User: The target is the bacterial UPF0235 protein Acid_4414.

Target sequence: MARLTVRVHPRARRSEITGRLGDAWKLALAAPPVDGKANDECVRFLAGWAGVPRSRVRIVTGLTSRIKVVEIEGVPQEDLERRLKASP

Starting minibinder: SRFGIDFDQFIGFHETLTERYPDEPLAREYAERFLALERLEDEAERRGSLAEVIRIDREMAAVFFEFLRRAAA

Co-folded model of the target and the binder:
Amino acid sequence: MARLTVRVHPRARRSEITGRLGDAWKLALAAPPVDGKANDECVRFLAGWAGVPRSRVRIVTGLTSRIKVVEIEGVPQEDLERRLKASP
Amino acid sequence: SRFGIDFDQFIGFHETLTERYPDEPLAREYAERFLALERLEDEAERRGSLAEVIRIDREMAAVFFEFLRRAAA
């Protein structure tokens, strides 16, 4: 079980991890911020990025917030952090 | 709620209120409050201060729940 805190920015051209903000990671989302679409895109992107099915990714806090905590099953925390540091 | 607001709403709340309810005084009041907080949060992010971003986000949540209470009344 891995956990990461993201600061989300909707309406991006493409979904991507764009940098750090303290202990959080900035996440651009290619989705509008309405009708659950930003939350859906957050889960979709992180699942693909982590190499796990969508069912292993969930937003555990911040469903209505620009700061979200996400849990990812099937990825050790150490591996998640290594992948994050390799991202630009 | 009489405004039918969905729960990505912090992320675009002032825009949603402005687009969907341009002539509603309550919606205008809260759209303005959210825009002001959004600008402060963006400034805090530019300064690299996660603590301030979290603090402002919590304030936005409080304003959002206040809006829901007033919208339901």

All structures and outcomes here are a structural model's predictions, unverified by measurement.

What does changing the binder's glutamate 19 to arginine, in helix 1, do?

Advisor: Predicted binding is about the same, so the parent sequence stays. Glu19 has no steady contact, and arginine only grazes the target's Val34, apparently adding little.

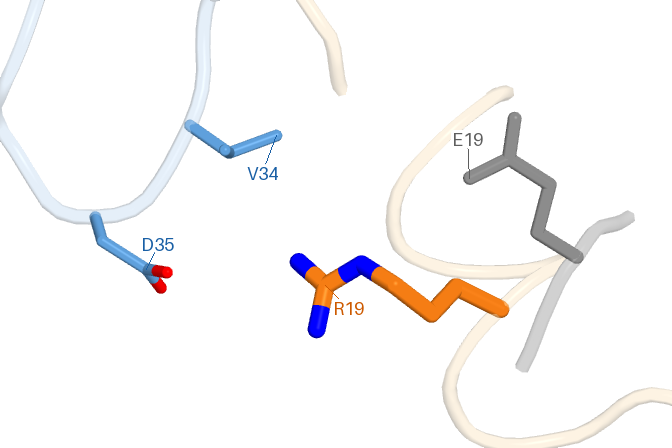
Glutamate 19 to arginine near the target's Val34 and Asp35, with the old side chain gray, the new one orange and target residues blue. In every panel, a dashed line is a polar contact in that particular model; a bond that most other predictions lack is treated as absent in the text.

User: What about aspartate 6 to asparagine and glycine 12 to alanine in the opening loop, with leucine 50 to asparagine in helix 3?

Advisor: This design is less likely to bind, by the model, and has no reliable pose. In the parent sequence, Leu50 rests against the target's Leu21, Asp23 and Ala24. Polar asparagine may suit that partly greasy patch poorly, though the other replacements could contribute.

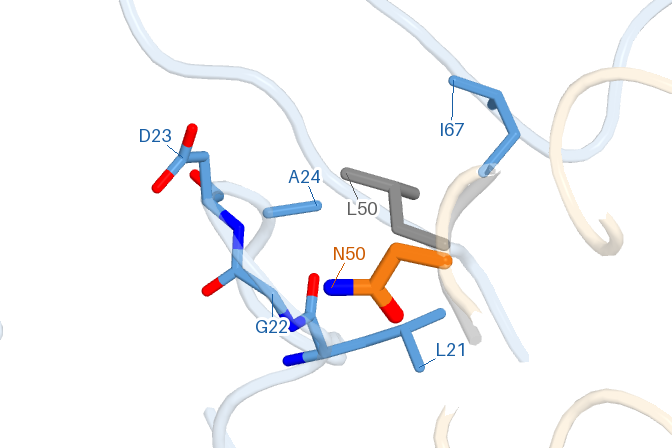
Leucine 50 to asparagine, overlaid on the parent sequence's pose, near the target's Leu21, Asp23 and Ala24.

User: And isoleucine 11 to alanine, in the loop?

Advisor: The modelled interaction is essentially unchanged. Alanine keeps the target's Arg66 but no longer reaches Pro10 or Pro33. New loop contacts with the target's Val34 and Asp35 may compensate.

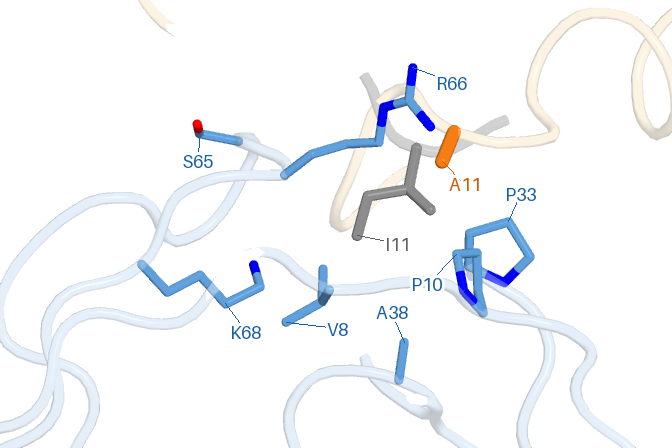
Isoleucine 11 to alanine near the target's Pro10, Pro33 and Arg66.

User: How does aspartate 8 to glutamate, also in the loop, fare?

Advisor: It scores about level with the parent sequence. Both acids hydrogen-bond to the target's backbone at Gly36, Lys37 and Ala38, which may explain why the extra length matters little.

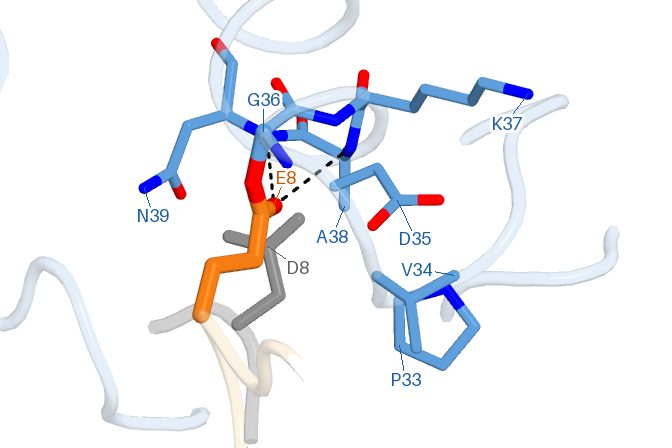
Aspartate 8 to glutamate beside the target's Gly36, Lys37, Ala38 and Asn39.

User: Suppose we combine phenylalanine 7 to proline, isoleucine 11 to leucine and, in helix 3, alanine 61 to arginine?

Advisor: That is predicted to boost binding greatly, and it becomes the parent sequence. Pro7 largely gives up phenylalanine's packing on the target's Thr64. Residue 11 keeps the target's Pro33 but trades Pro10 and Arg66 for Asp35, which now hydrogen-bonds with the backbone of binder residues 8, 10 and 11. Where alanine had no steady contact, the long Arg61 bonds to the target's Thr64 backbone and lies against Ser65. A better anchored loop and this added reach plausibly help, but no replacement can be credited alone.

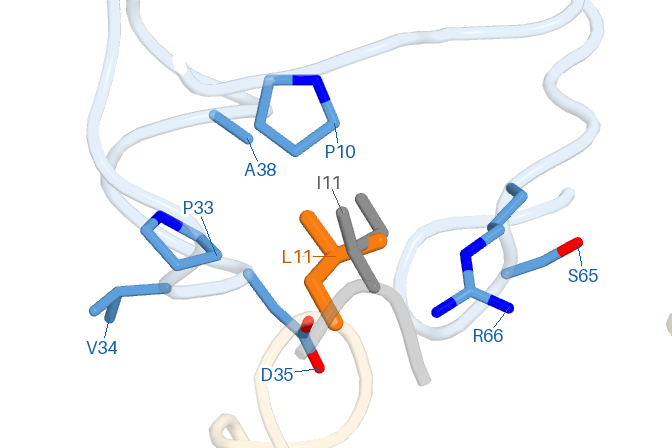
Isoleucine 11 to leucine near the target's Pro33, Asp35 and Arg66.

User: What happens with phenylalanine 34 to histidine in helix 2, plus aspartate 57 to methionine and phenylalanine 64 to isoleucine in helix 3?

Advisor: The modelled interaction gets much weaker. Methionine still packs on the target but cannot reproduce Asp57's hydrogen bonds to Ser65 and the Arg66 backbone. Ile64 loses phenylalanine's contact with the target's Thr64, and His34 a faint one with Arg66. Two loop bonds to the target's Asp35 also disappear, so the cost may be shared.

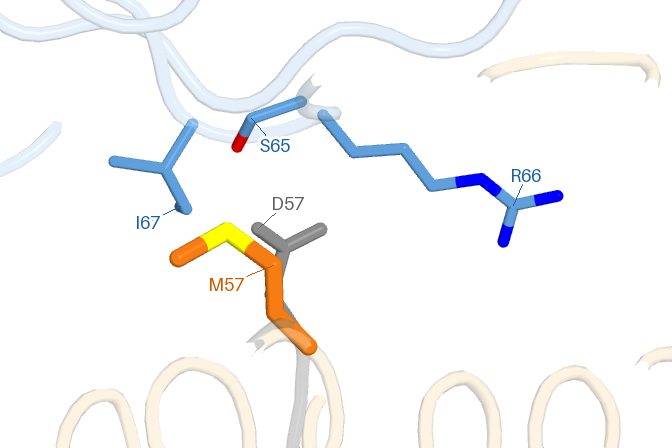
Aspartate 57 to methionine beside the target's Ser65, Arg66 and Ile67.

User: And threonine 18 to serine, in helix 1?

Advisor: The prediction hardly moves. Neither residue steadily touches the target, so the missing methyl group probably matters little.

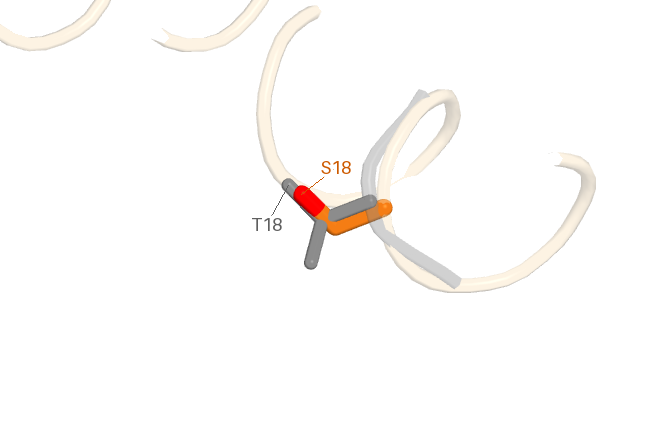
Threonine 18 to serine, with no target residue close enough to draw.

User: How about glutamine 9 to arginine in the loop, with aspartate 57 to methionine and methionine 60 to arginine in helix 3?

Advisor: This design comes out far behind in the prediction. Asp57's hydrogen bonds vanish again, and Met60's packing on the target's Arg66 gives way to two neighboring positive charges, which likely repel. Arg9 only skims the target. The pose shifts, and three loop bonds to the target's Asp35 are lost.

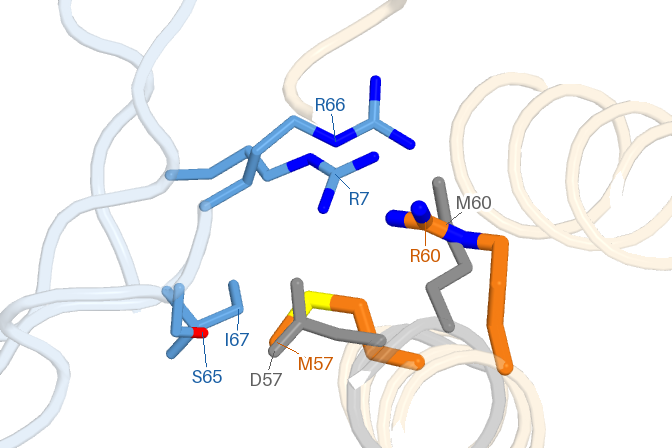
Aspartate 57 to methionine and methionine 60 to arginine near the target's Ser65, Arg66 and Ile67.

User: What of proline 7 to phenylalanine, arginine 61 to lysine and, in helix 2, glutamate 45 to glycine?

Advisor: Together they are predicted to diminish binding sharply. Glu45 forms a salt bridge with the target's Arg7, hydrogen-bonds to His9 and packs on Leu21 and Lys26. Glycine has no side chain for these jobs and may loosen the helix. Lys61 loses arginine's bond to the target's Thr64, while the restored Phe7 only brushes Asp35. Any of these could contribute.

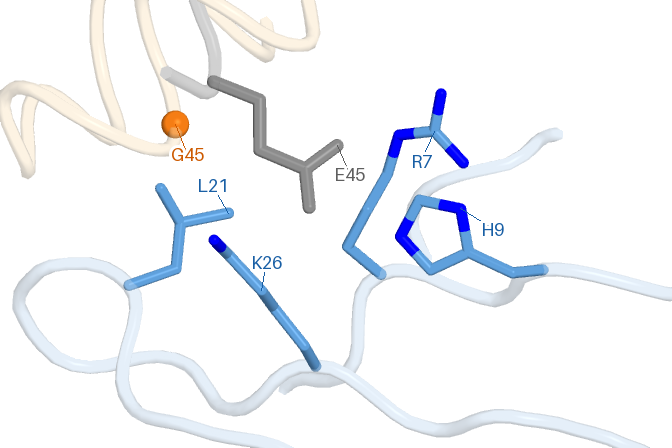
Glutamate 45 to glycine near the target's Arg7, His9, Leu21 and Lys26.

User: And glutamate 41 to lysine alone, in helix 2?

Advisor: It is far less likely to bind, by the model, which finds no dependable pose. Glu41 forms salt bridges with the target's Arg7 and Arg66, so lysine presumably turns attraction into repulsion.

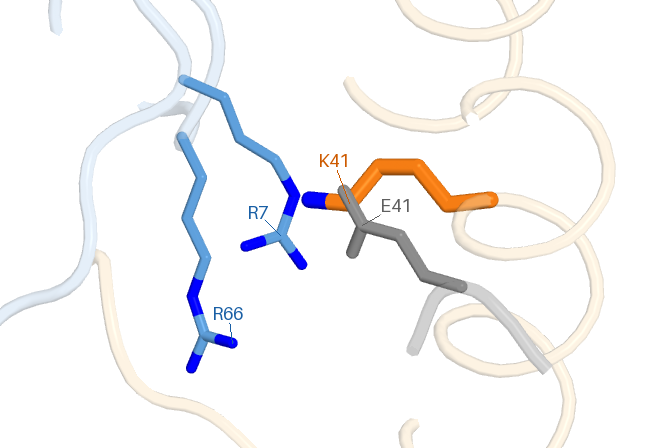
Glutamate 41 to lysine by the target's Arg7 and Arg66.

User: What if the loop takes glutamine 9 to asparagine and phenylalanine 10 to tryptophan, alongside phenylalanine 64 to isoleucine?

Advisor: The design scores far below the parent sequence. Asn9 gains packing on the target's Gly36, but Trp10 keeps only Thr64, losing Ser65 and the bond to Asp35. Ile64 again makes no steady contact. The larger ring may unseat the loop, though its effect is not isolated.

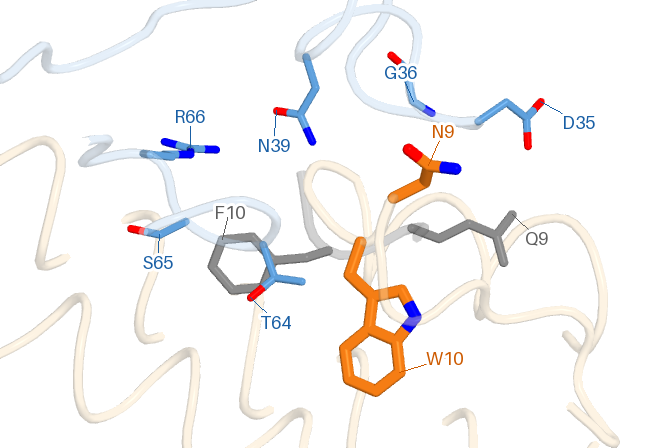
Phenylalanine 10 to tryptophan and glutamine 9 to asparagine near the target's Asp35, Gly36, Thr64 and Ser65.

User: How do phenylalanine 34 to alanine, leucine 50 to methionine and, in helix 3, phenylalanine 65 to asparagine fare?

Advisor: The modelled interaction weakens greatly. Met50 swaps the target's Asp23 for Ile67, Asn65 loses the ring's packing on Thr64, and Ala34 no longer grazes Arg66. Three loop bonds to the target's Asp35 go too, perhaps because removing two rings disturbs the binder's own packing.

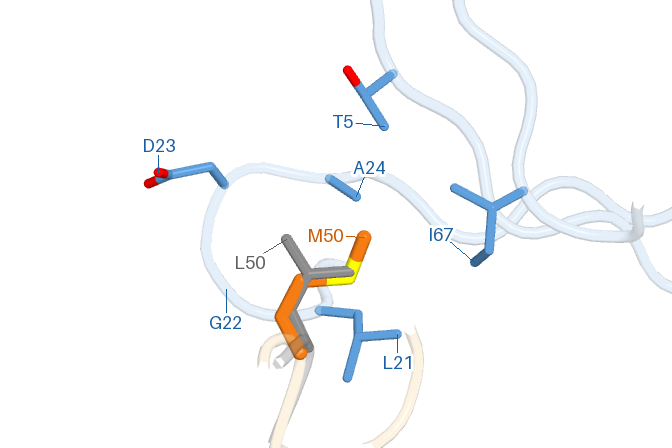
Leucine 50 to methionine near the target's Leu21, Asp23, Ala24 and Ile67.

User: What about glycine 4 to proline, in the loop?

Advisor: It comes out ahead in the prediction and becomes the parent sequence. Neither residue steadily touches the target, so contacts do not explain this. Proline may stiffen the loop in a useful shape.

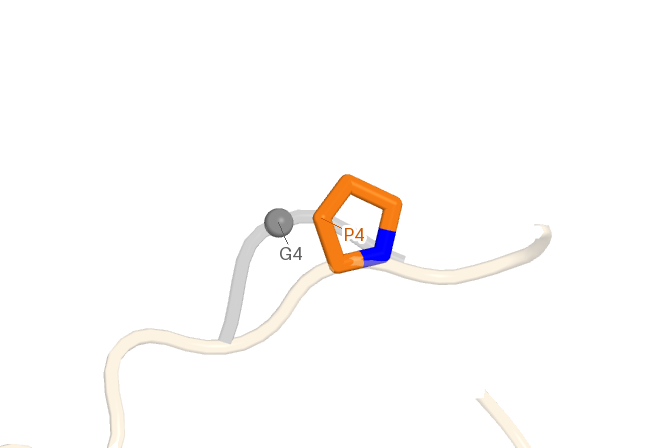
Glycine 4 to proline, with no target residue close enough to draw.

User: And leucine 50 to isoleucine?

Advisor: This is predicted to diminish binding. Isoleucine keeps the target's Leu21 and Ala24 but loses Asp23. Both side chains are equally large and greasy, so shape seems to matter here.

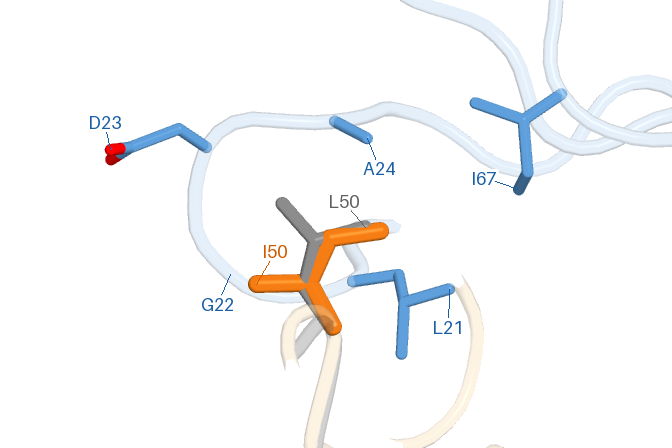
Leucine 50 to isoleucine near the target's Leu21, Asp23 and Ala24.

User: What comes of glutamine 9 to serine, threonine 18 to serine and glutamate 19 to arginine?

Advisor: The design scores far below the parent sequence. Residues 18 and 19 have no steady contact, and each replacement alone was neutral in an earlier parent sequence. Suspicion falls on Ser9, although residue 9 only skims the target before and after. The effect may be indirect, since Asp8 loses its bond to the target's Gly36 and Phe10 its packing on Ser65.

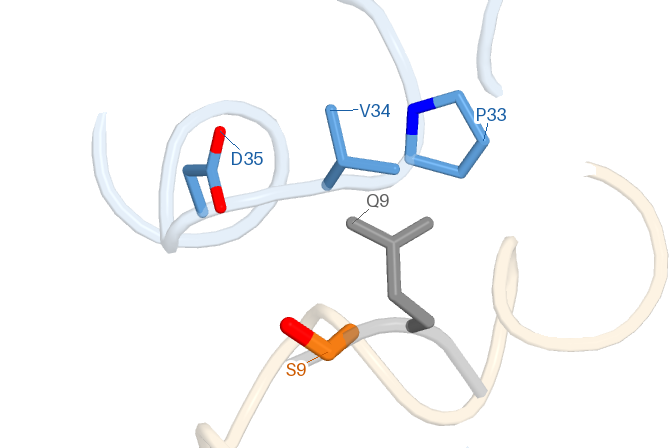
Glutamine 9 to serine near the target's Pro33, Val34 and Asp35.

User: And glutamine 9 to tyrosine, phenylalanine 10 to glycine and, in helix 1, glutamate 15 to asparagine?

Advisor: Binding is much less likely, by the model. Gly10 gives up packing on the target's Thr64 and Ser65 and the bond to Asp35. Neutral Asn15 loses the salt bridge to the target's Arg11, and Tyr9 only brushes Thr64. The pose shifts, probably through these losses together.

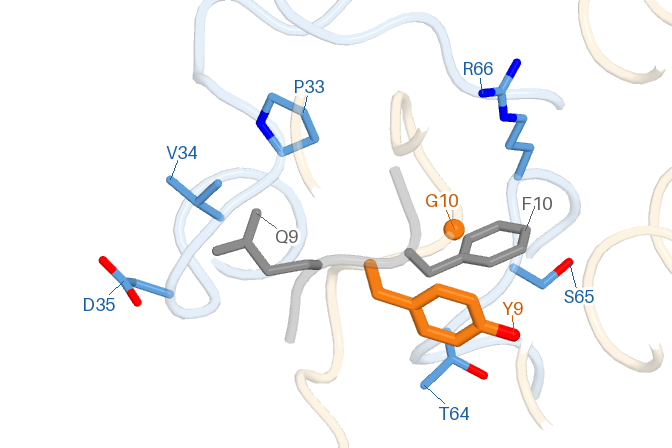
Phenylalanine 10 to glycine and glutamine 9 to tyrosine near the target's Asp35, Thr64 and Ser65.

User: Which design is best overall, and what does this target want?

Advisor: The best carries glycine 4 to proline, phenylalanine 7 to proline, isoleucine 11 to leucine and alanine 61 to arginine. It scores far above the start, with a confidently predicted interface.

Its sequence is: SRFPIDPDQFLGFHETLTERYPDEPLAREYAERFLALERLEDEAERRGSLAEVIRIDREMRAVFFEFLRRAAA

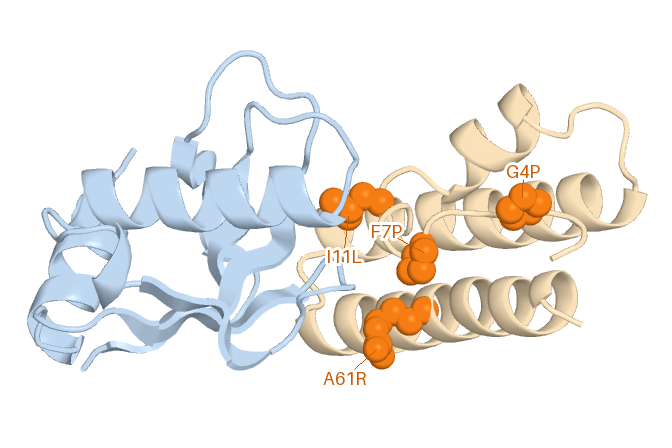
The final complex, with the target pale blue, the binder pale orange and side chains that differ from the start as orange spheres.

The predictions favor an acidic face on binder helix 2, with Glu38, Glu41, Asp42 and Glu45 facing the target's Arg7 and Arg66. They also favor a loop, possibly stiffened by prolines, whose backbone at Asp8, Phe10 and Leu11 holds the target's Asp35, with Glu15 nearby pairing with the target's Arg11.

On helix 3, they favor leucine at 50 against the target's Leu21, Asp23 and Ala24, and hydrogen-bonding Asp57 and Arg61 along its Thr64 to Arg66 loop. Binder Phe10, Phe64 and Phe65 supply rings around the target's Thr64.

The clearest things to avoid are lysine at binder position 41 and isoleucine at 50. Designs that put arginine at 60, remove the acids at 45 or 57, or replace Gln9 or those rings also fall behind in the prediction, though only ever with other replacements present.